# Fitting a helical minibinder to a bacterial DUF5666 domain

How can a helix grip β-strands rich in glycine, serine, threonine and proline? This site on a bacterial DUF5666 domain-containing protein offers few large side chains, so a binder has to work with small nonpolar patches, hydroxyl groups and exposed backbone.

Target: MPNIAVEGDVIAIPGTTPYPPAVSGAWLSGPVTYANYSKVSINGVGVIYEARCTFTFTGVGPTPPGNPVSGTEDLTLSAGDTAVNGAQSSVLLDGDMETGTYGNQLQVVAPANPAATG

Starting binder: MSFSSANAPALARQIRQLSRIMAPMREEEGVSPEAVAEQFMEQAAIILELFLQAELEEEQREERRREGEEEEEEDDD

Backbone model:
């Protein structure tokens, strides 16, 4: 069974595909926000079932004249949306991942819980 | 509305990254400096809003957790 994710275990990875019609530019990841079960925690940190992040794009369109291009992509990574982690998963697990249209990603990286190894 | 000490450095890093992304745009032929400045202000405002919303959501989660712990302490006594 993969390790259970808690708040802080999701990383946001900016994508590399420009937001149309841009030909160049970059994505930035905003803060990752979480939804957790109010009474479920591991070592005082909430167990999560959802992570969200808004990515913002800043770049330029085709030339000439190159015009500024801006865009956003909202990603939601939800427990139970991945068939790999099974029908019983009500929490996010290590390795859960969501990839957006432009390559932006949310990925659970949950290290081993010391209590679970004991 | 206030920032946590953890989120203020992250916000500052994101604003610096935005500035870095946009620096070469000011050098592009045919790109209006005024348009780049407007884009910077718009994108910075979005980034700020995202961090403020994240702070609000975190504060709300912490309030619910404290209320749950108070209920458990009363039950344990």
């Amino acid at each position: 069974m993969p390790n259970i994710a808690v708040e802080g275990d999701v990383i946001a990875i900016p994508g590399t595909t420009p937001y149309p019609p841009a030909v160049s530019g970059a994505w930035l990841s905003g803060p990752v926000t979480y939804a957790n079960y109010s009474k479920v925690s591991i070592n005082g940190v909430g167990v999560i079932y959802e992570a969200r992040c808004t990515f913002t794009f800043t770049g330029v369109g085709p030339t000439p004249p190159g015009n500024p291009v801006s865009g956003t992509e909202d990603l939601t990574l939800s427990a139970g949306d991945t068939a790999v982690n099974g029908a019983q998963s009500s929490v996010l697990l290590d390795g859960d991942m969501e990839t957006g249209t432009y390559g932006n990603q949310l990925q659970v990286v949950a290290p081993a819980n010391p209590a679970a190894t004991g | 509305m206030s920032f946590s000490s953890a989120n203020a450095p992250a916000l500052a890093r994101q604003i610096r990254q935005l500035s870095r992304i946009m620096a070469p745009m000011r050098e592009e032929e045919g790109v209006s400096p005024e348009a780049v400045a407007e884009q910077f202000m718009e994108q910075a405002a979005i980034i700020l809003e995202l961090f403020l919303q994240a702070e609000l959501e975190e504060e709300q989660r912490e309030e619910r957790r404290r209320e749950g712990e108070e209920e458990e302490e009363e039950d344990d006594d």

All structures and binding effects here are computed rather than measured, and may be mistaken. Each variant is made from and compared with the baseline, the best design so far. Residues belong to the 77-residue binder unless marked as the target's.

## 1. Leu18 to Gln, Ile47 to Ser

Leu18 rests on target Thr58, and Ile47 grazes target Leu28 and Thr56. What happens when both become polar?

Result: Predicted affinity decreases sharply, and no reliable bound arrangement emerges. Lost nonpolar packing, against the target or between the helices, is a likely cause.

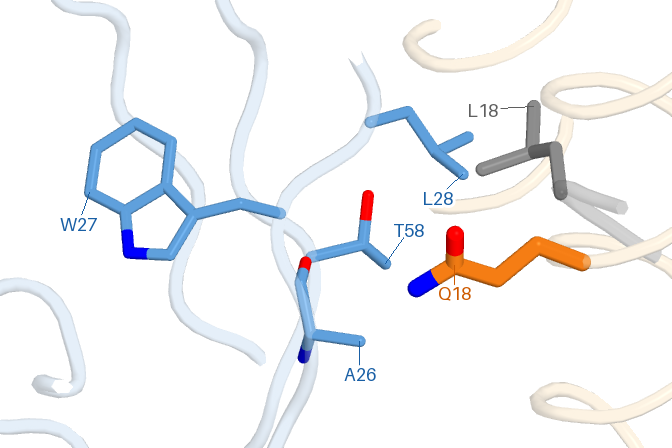
Leu18 to Gln on the baseline pose near target Leu28 and Thr58, with the old side chain gray, the new orange and target residues blue. In every panel, a dashed line is a polar contact in that particular model; only those that persist from model to model count as bonds in the text.

## 2. Met22 to Ser, Arg61 to Ser

Met22 touches target Thr58, while Arg61 pairs with target Glu7 and hydrogen-bonds to the backbone of target Tyr34. How do serines compare?

Result: The variant is predicted to bind much more weakly, with its placement uncertain. Serine is probably too short for either role.

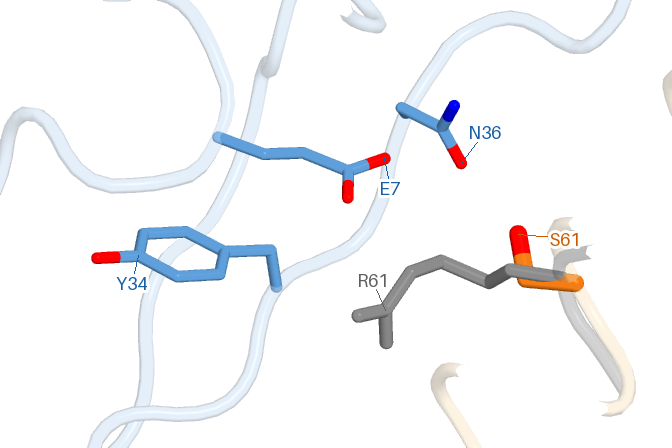
Arg61 to Ser on the baseline pose, with target Glu7, Tyr34 and Asn36.

## 3. Gln14 to Asn, Gln39 to Phe

Gln14 hydrogen-bonds to the backbone of target Ser29. Gln39 touches target Pro68 and hydrogen-bonds to target Val69 and Ser70. What do a shorter amide and a ring do?

Result: Predicted affinity increases, and both changes enter the baseline. Asn14 keeps the backbone bond, while Phe39 lies against target Thr58, Pro68 and Ser70. Aromatic rings pack well on proline, which may outweigh the lost hydrogen bonds, though neither change is tested alone.

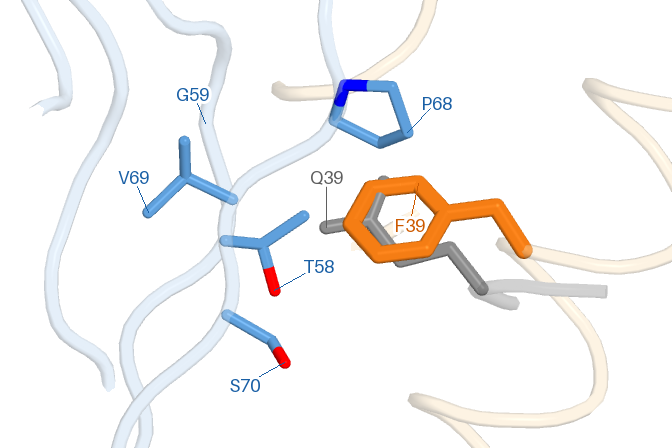
Gln39 to Phe, with target Thr58, Pro68 and Ser70.

## 4. Phe39 to Ala, Phe51 to Gln

Phe39 covers the patch around target Pro68, and Phe51 meets target Pro31. What follows when both rings go?

Result: The pair is predicted to be very damaging, leaving no dependable pose. Uncovering two separate prolines plausibly explains this.

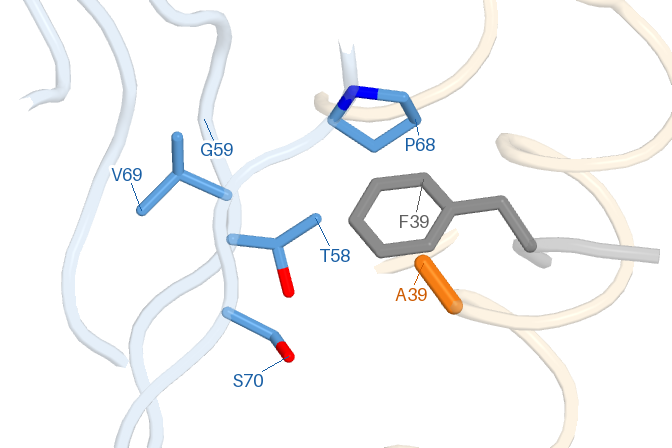
Phe39 to Ala, with target Thr58, Pro68 and Ser70.

## 5. Glu28 to Gln, Ala54 to Tyr

Glu28, in the loop between the helices, hydrogen-bonds to the backbone of target Gly66. Ala54, in helix 2, touches target Pro31. How do a neutral amide and a large ring fare?

Result: This variant is predicted to bind more weakly. Gln28 loses the bond and only brushes target Val60, while Tyr54 contacts target Pro31 and Thr33. The added packing may not repay the lost bond.

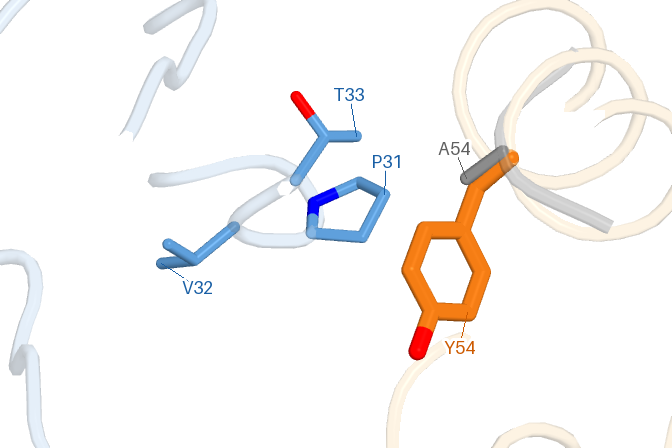
Ala54 to Tyr, with target Pro31, Val32 and Thr33.

## 6. Leu18 to Ile, Glu57 to Asp

Leu18 contacts target Thr58, and Glu57 forms a salt bridge with target Arg52. What do close chemical relatives do here?

Result: Predicted affinity decreases. Ile18 only skims target Leu28 and Thr58, and Asp57 loses the salt bridge. Shape and reach seem to matter even when chemistry is conserved.

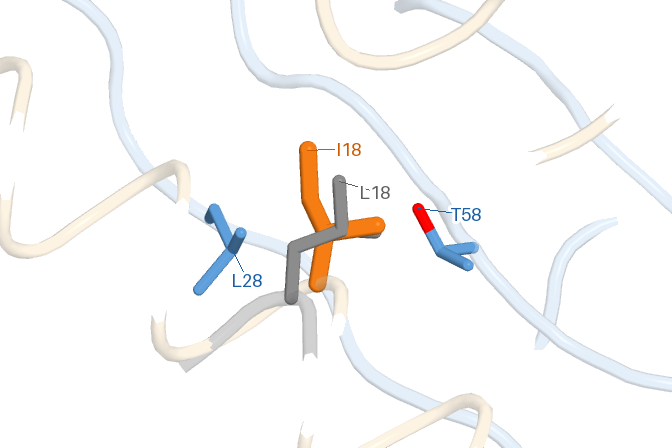
Leu18 to Ile, with target Leu28 and Thr58.

## 7. Pro24 to Arg, Val31 to Met, Ile46 to Thr

Pro24 has no lasting target contact, Val31 touches target Pro65, and Ile46 grazes target Thr56. How does the interface respond?

Result: The changes are predicted to be damaging. Met31 moves to target Pro68, while Arg24 and Thr46 add no contacts. Ile21 loses target Leu28 and Met22 loses target Thr58, suggesting that helix 1 sits less snugly.

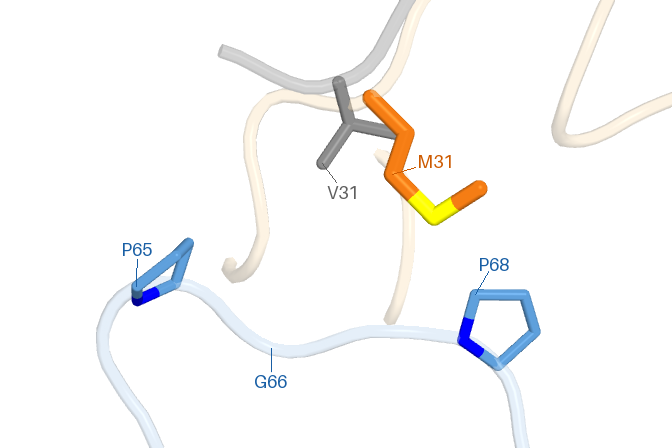
Val31 to Met, with target Pro65, Gly66 and Pro68.

## 8. Ile21 to Trp, Phe39 to Leu, Leu50 to Tyr

Ile21 nestles against target Ala26, Leu28 and Thr58. Phe39 covers target Pro68, and Leu50 meets target Thr54. What if the aromatic bulk is redistributed?

Result: Much weaker binding is predicted, without a trustworthy pose. Tryptophan may crowd the strands, or leucine may cover less than phenylalanine, but the effects cannot be separated.

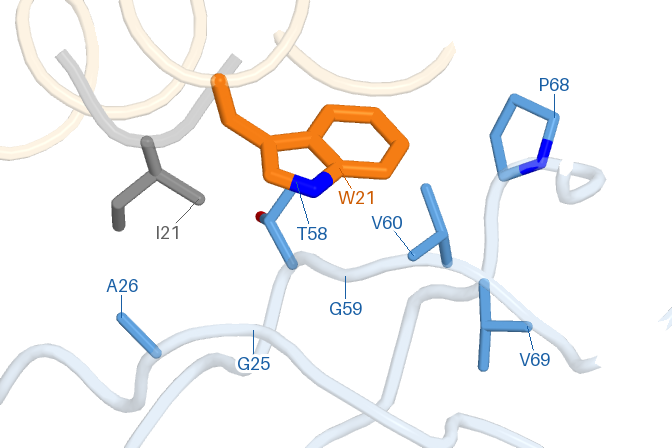
Ile21 to Trp, with target Ala26, Thr58, Val60 and Pro68.

## 9. Ile21 to Leu, Val31 to Met, Arg61 to Trp

Ile21 spans target Ala26, Leu28 and Thr58, and Val31 touches target Pro65. In this baseline, Arg61 only brushes target Tyr34. How do these nonpolar replacements fare?

Result: Predicted affinity decreases greatly. The binder cannot be placed reliably, so contacts do not reveal which change is responsible.

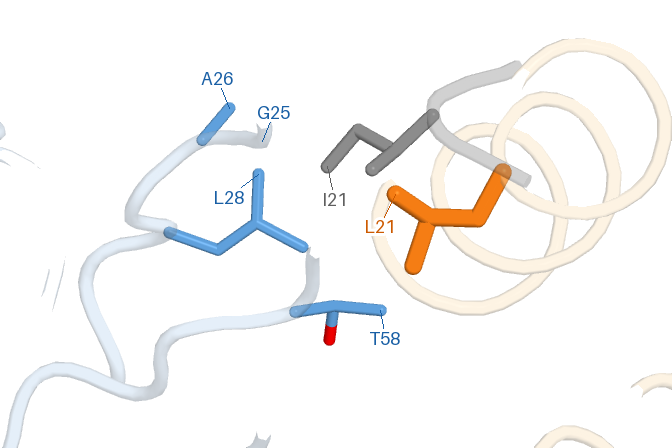
Ile21 to Leu on the baseline pose, with target Ala26, Leu28 and Thr58.

## 10. Leu18 to Ile, Met22 to Tyr, Gln43 to His

Leu18 and Met22 press on target Thr58. Gln43 hydrogen-bonds to that threonine and to the backbone of target Phe57. What does reshaping this cluster do?

Result: It is predicted to be severely damaging, and the pose is unresolved. Altering three neighbours of one threonine probably disturbs both packing and hydrogen bonding.

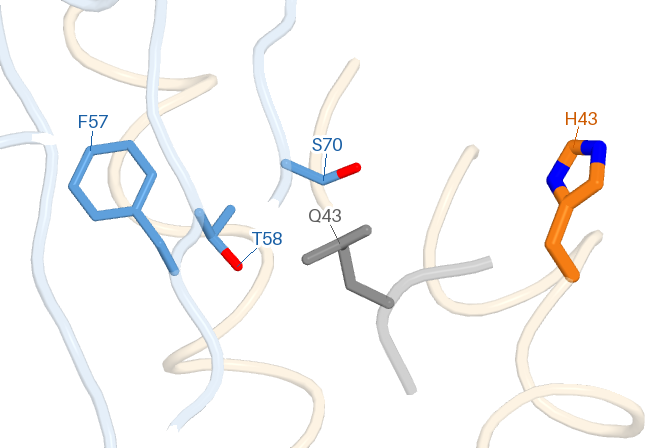
Gln43 to His on the baseline pose, with target Phe57, Thr58 and Ser70.

## 11. Pro9 to Arg, Ala10 to Gln, Glu73 to Ala

Pro9 and Ala10 lie early in helix 1, and Glu73 lies late in helix 2. None touches the target consistently. What comes of changing them?

Result: The variant is predicted to bind more tightly and becomes the baseline. Gln10 hydrogen-bonds to the backbone of target Ser29 and Gly30, and Asn14 gains packing against target Leu28. Arg9 and Ala73 make no steady contact, so Gln10 is the likeliest contributor, though it is not isolated.

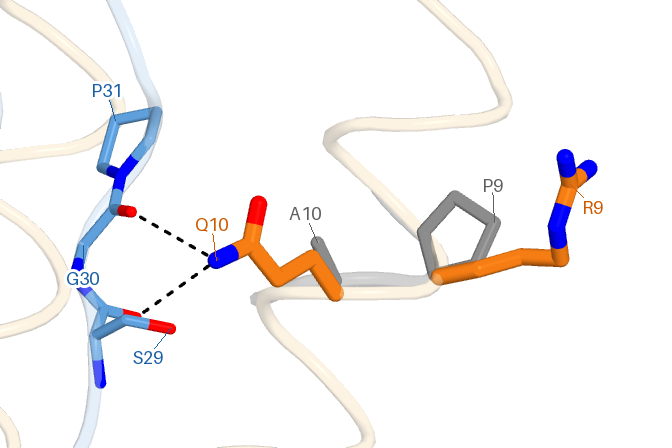
Ala10 to Gln and Pro9 to Arg, with target Ser29, Gly30 and Pro31.

## 12. Met25 to Ala, Glu29 to Tyr, Val31 to Met

Met25 rests on target Pro68. Val31 touches target Pro65, which Glu29 only grazes. What happens when the loop region is remodelled?

Result: The changes are predicted to be tolerated, with affinity about level, and the baseline stays. Ala25 loses the proline contact, but Tyr29 reaches target Val23, Ser24 and Val60, and Met31 meets target Gly66 and Pro68. Gains and losses may cancel.

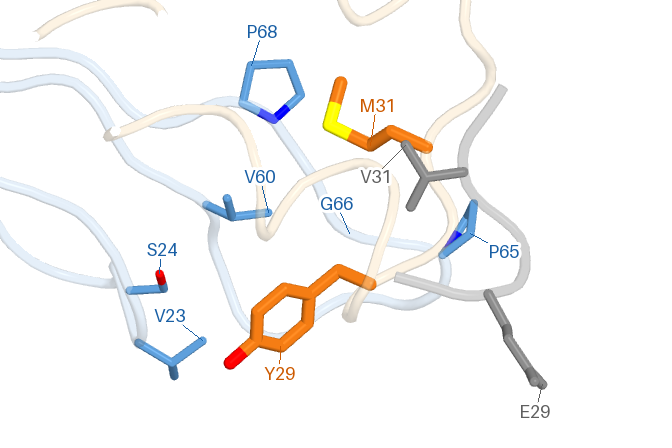
Glu29 to Tyr and Val31 to Met, with the old binder overlaid on the new pose near target Val23, Val60 and Pro68.

## 13. Met22 to Ile, Val31 to Met

Met22 lies against target Thr58, and Val31 against target Pro65. What if the first becomes branched and the second unbranched?

Result: A large decrease in affinity is predicted. Ile22 still touches target Thr58 and Met31 reaches target Pro68, but Gln10 and Gln43 lose their bonds to target Ser29 and Phe57, respectively. Since Met31 appears in the tolerated variant 12, suspicion falls on Ile22, whose branching may shift the helices.

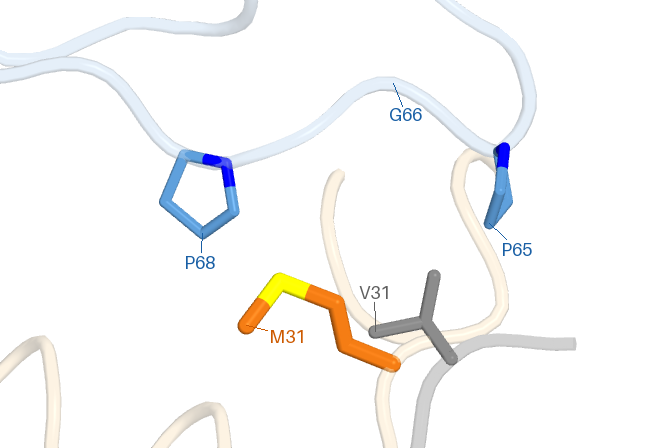
Val31 to Met, with target Pro65, Gly66 and Pro68.

## 14. Glu28 to Thr, Glu29 to Ser, Gln43 to Phe

Glu28 contacts the target loop from Pro64 to Gly66, which Glu29 brushes. Gln43 hydrogen-bonds to target Phe57 and Thr58. How do two short hydroxyl side chains and a ring compare?

Result: The variant is predicted to bind far more weakly and has no convincing pose. Phenylalanine cannot supply glutamine's hydrogen bonds, a plausible cause, although the loop changes may contribute.

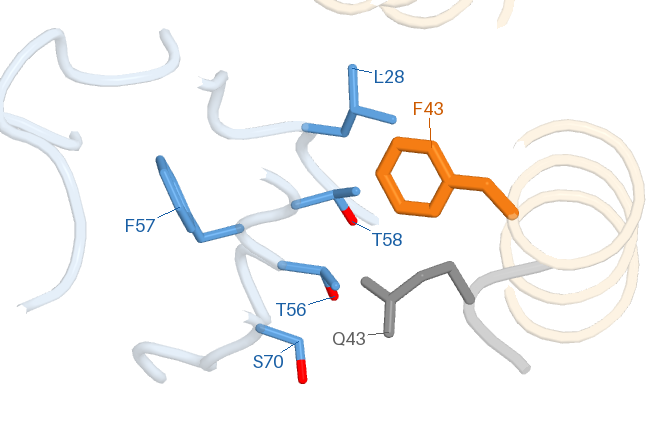
Gln43 to Phe, with target Thr56, Phe57 and Thr58.

## 15. Gln10 to Ala, Asn14 to Gln, Phe39 to Gln

Gln10 and Asn14 bond to the backbone around target Ser29, and Phe39 covers target Pro68. What happens when the starting residues return?

Result: Predicted affinity decreases. Ala10 loses contact, Gln14 keeps its backbone bond, and Gln39 regains bonds to target Val69 and Ser70. Arg9 and Ala73 remain, so those two alone do not appear to explain the baseline's advantage.

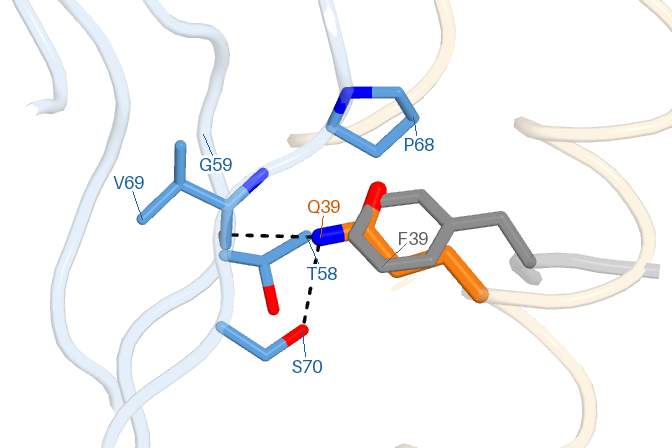
Phe39 to Gln, with target Pro68, Val69 and Ser70.

## 16. Met1 to Ser, Ala37 to Met

Neither Met1, at the chain's start, nor Ala37, in helix 2, has a persistent target contact. What do their replacements do?

Result: Predicted affinity is essentially unchanged, probably because neither new side chain engages the target. The baseline stays.

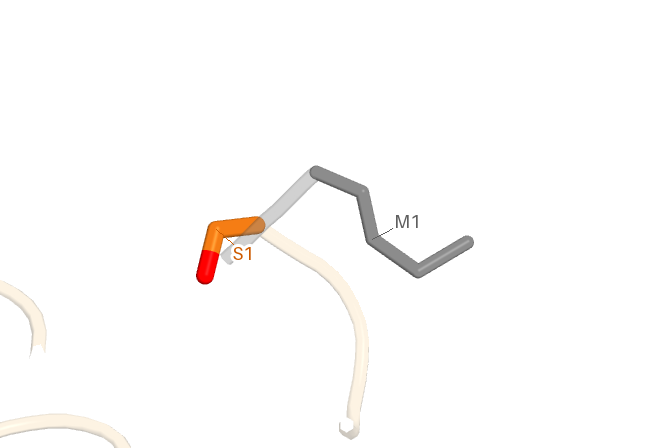
Met1 to Ser, with the old binder overlaid on the new pose and no target residue nearby.

## What this target wants

The best design overall is variant 11, which carries Pro9 to Arg, Ala10 to Gln, Gln14 to Asn, Gln39 to Phe and Glu73 to Ala. It is predicted to bind more tightly than the start, with a confidently modelled interface.

Final binder: MSFSSANARQLARNIRQLSRIMAPMREEEGVSPEAVAEFFMEQAAIILELFLQAELEEEQREERRREGEEEEAEDDD

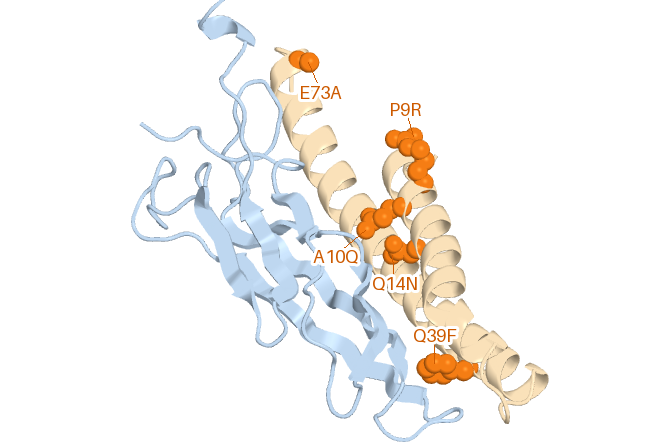
The final complex, with the target pale blue, the binder pale orange and side chains that differ from the start as orange spheres.

The predictions favor a close nonpolar fit around target Thr58, supplied by Leu18, Ile21 and Met22, with the rings of Phe39 and Phe51 on target Pro68 and Pro31, respectively. They favor amides at binder positions 10, 14 and 43 to meet exposed backbone. At the edges, they favor keeping long charged side chains: Glu28 reaches the backbone of target Gly66, Glu57 pairs with target Arg52, and Arg61 and Arg65 pair with target Glu7.

Because the changes come in groups, these individual preferences are inferences. The loop region appears to allow some exchange of contacts. In the central cluster, the predictions argue against making nonpolar residues polar, adding bulk, altering branching or replacing Gln43.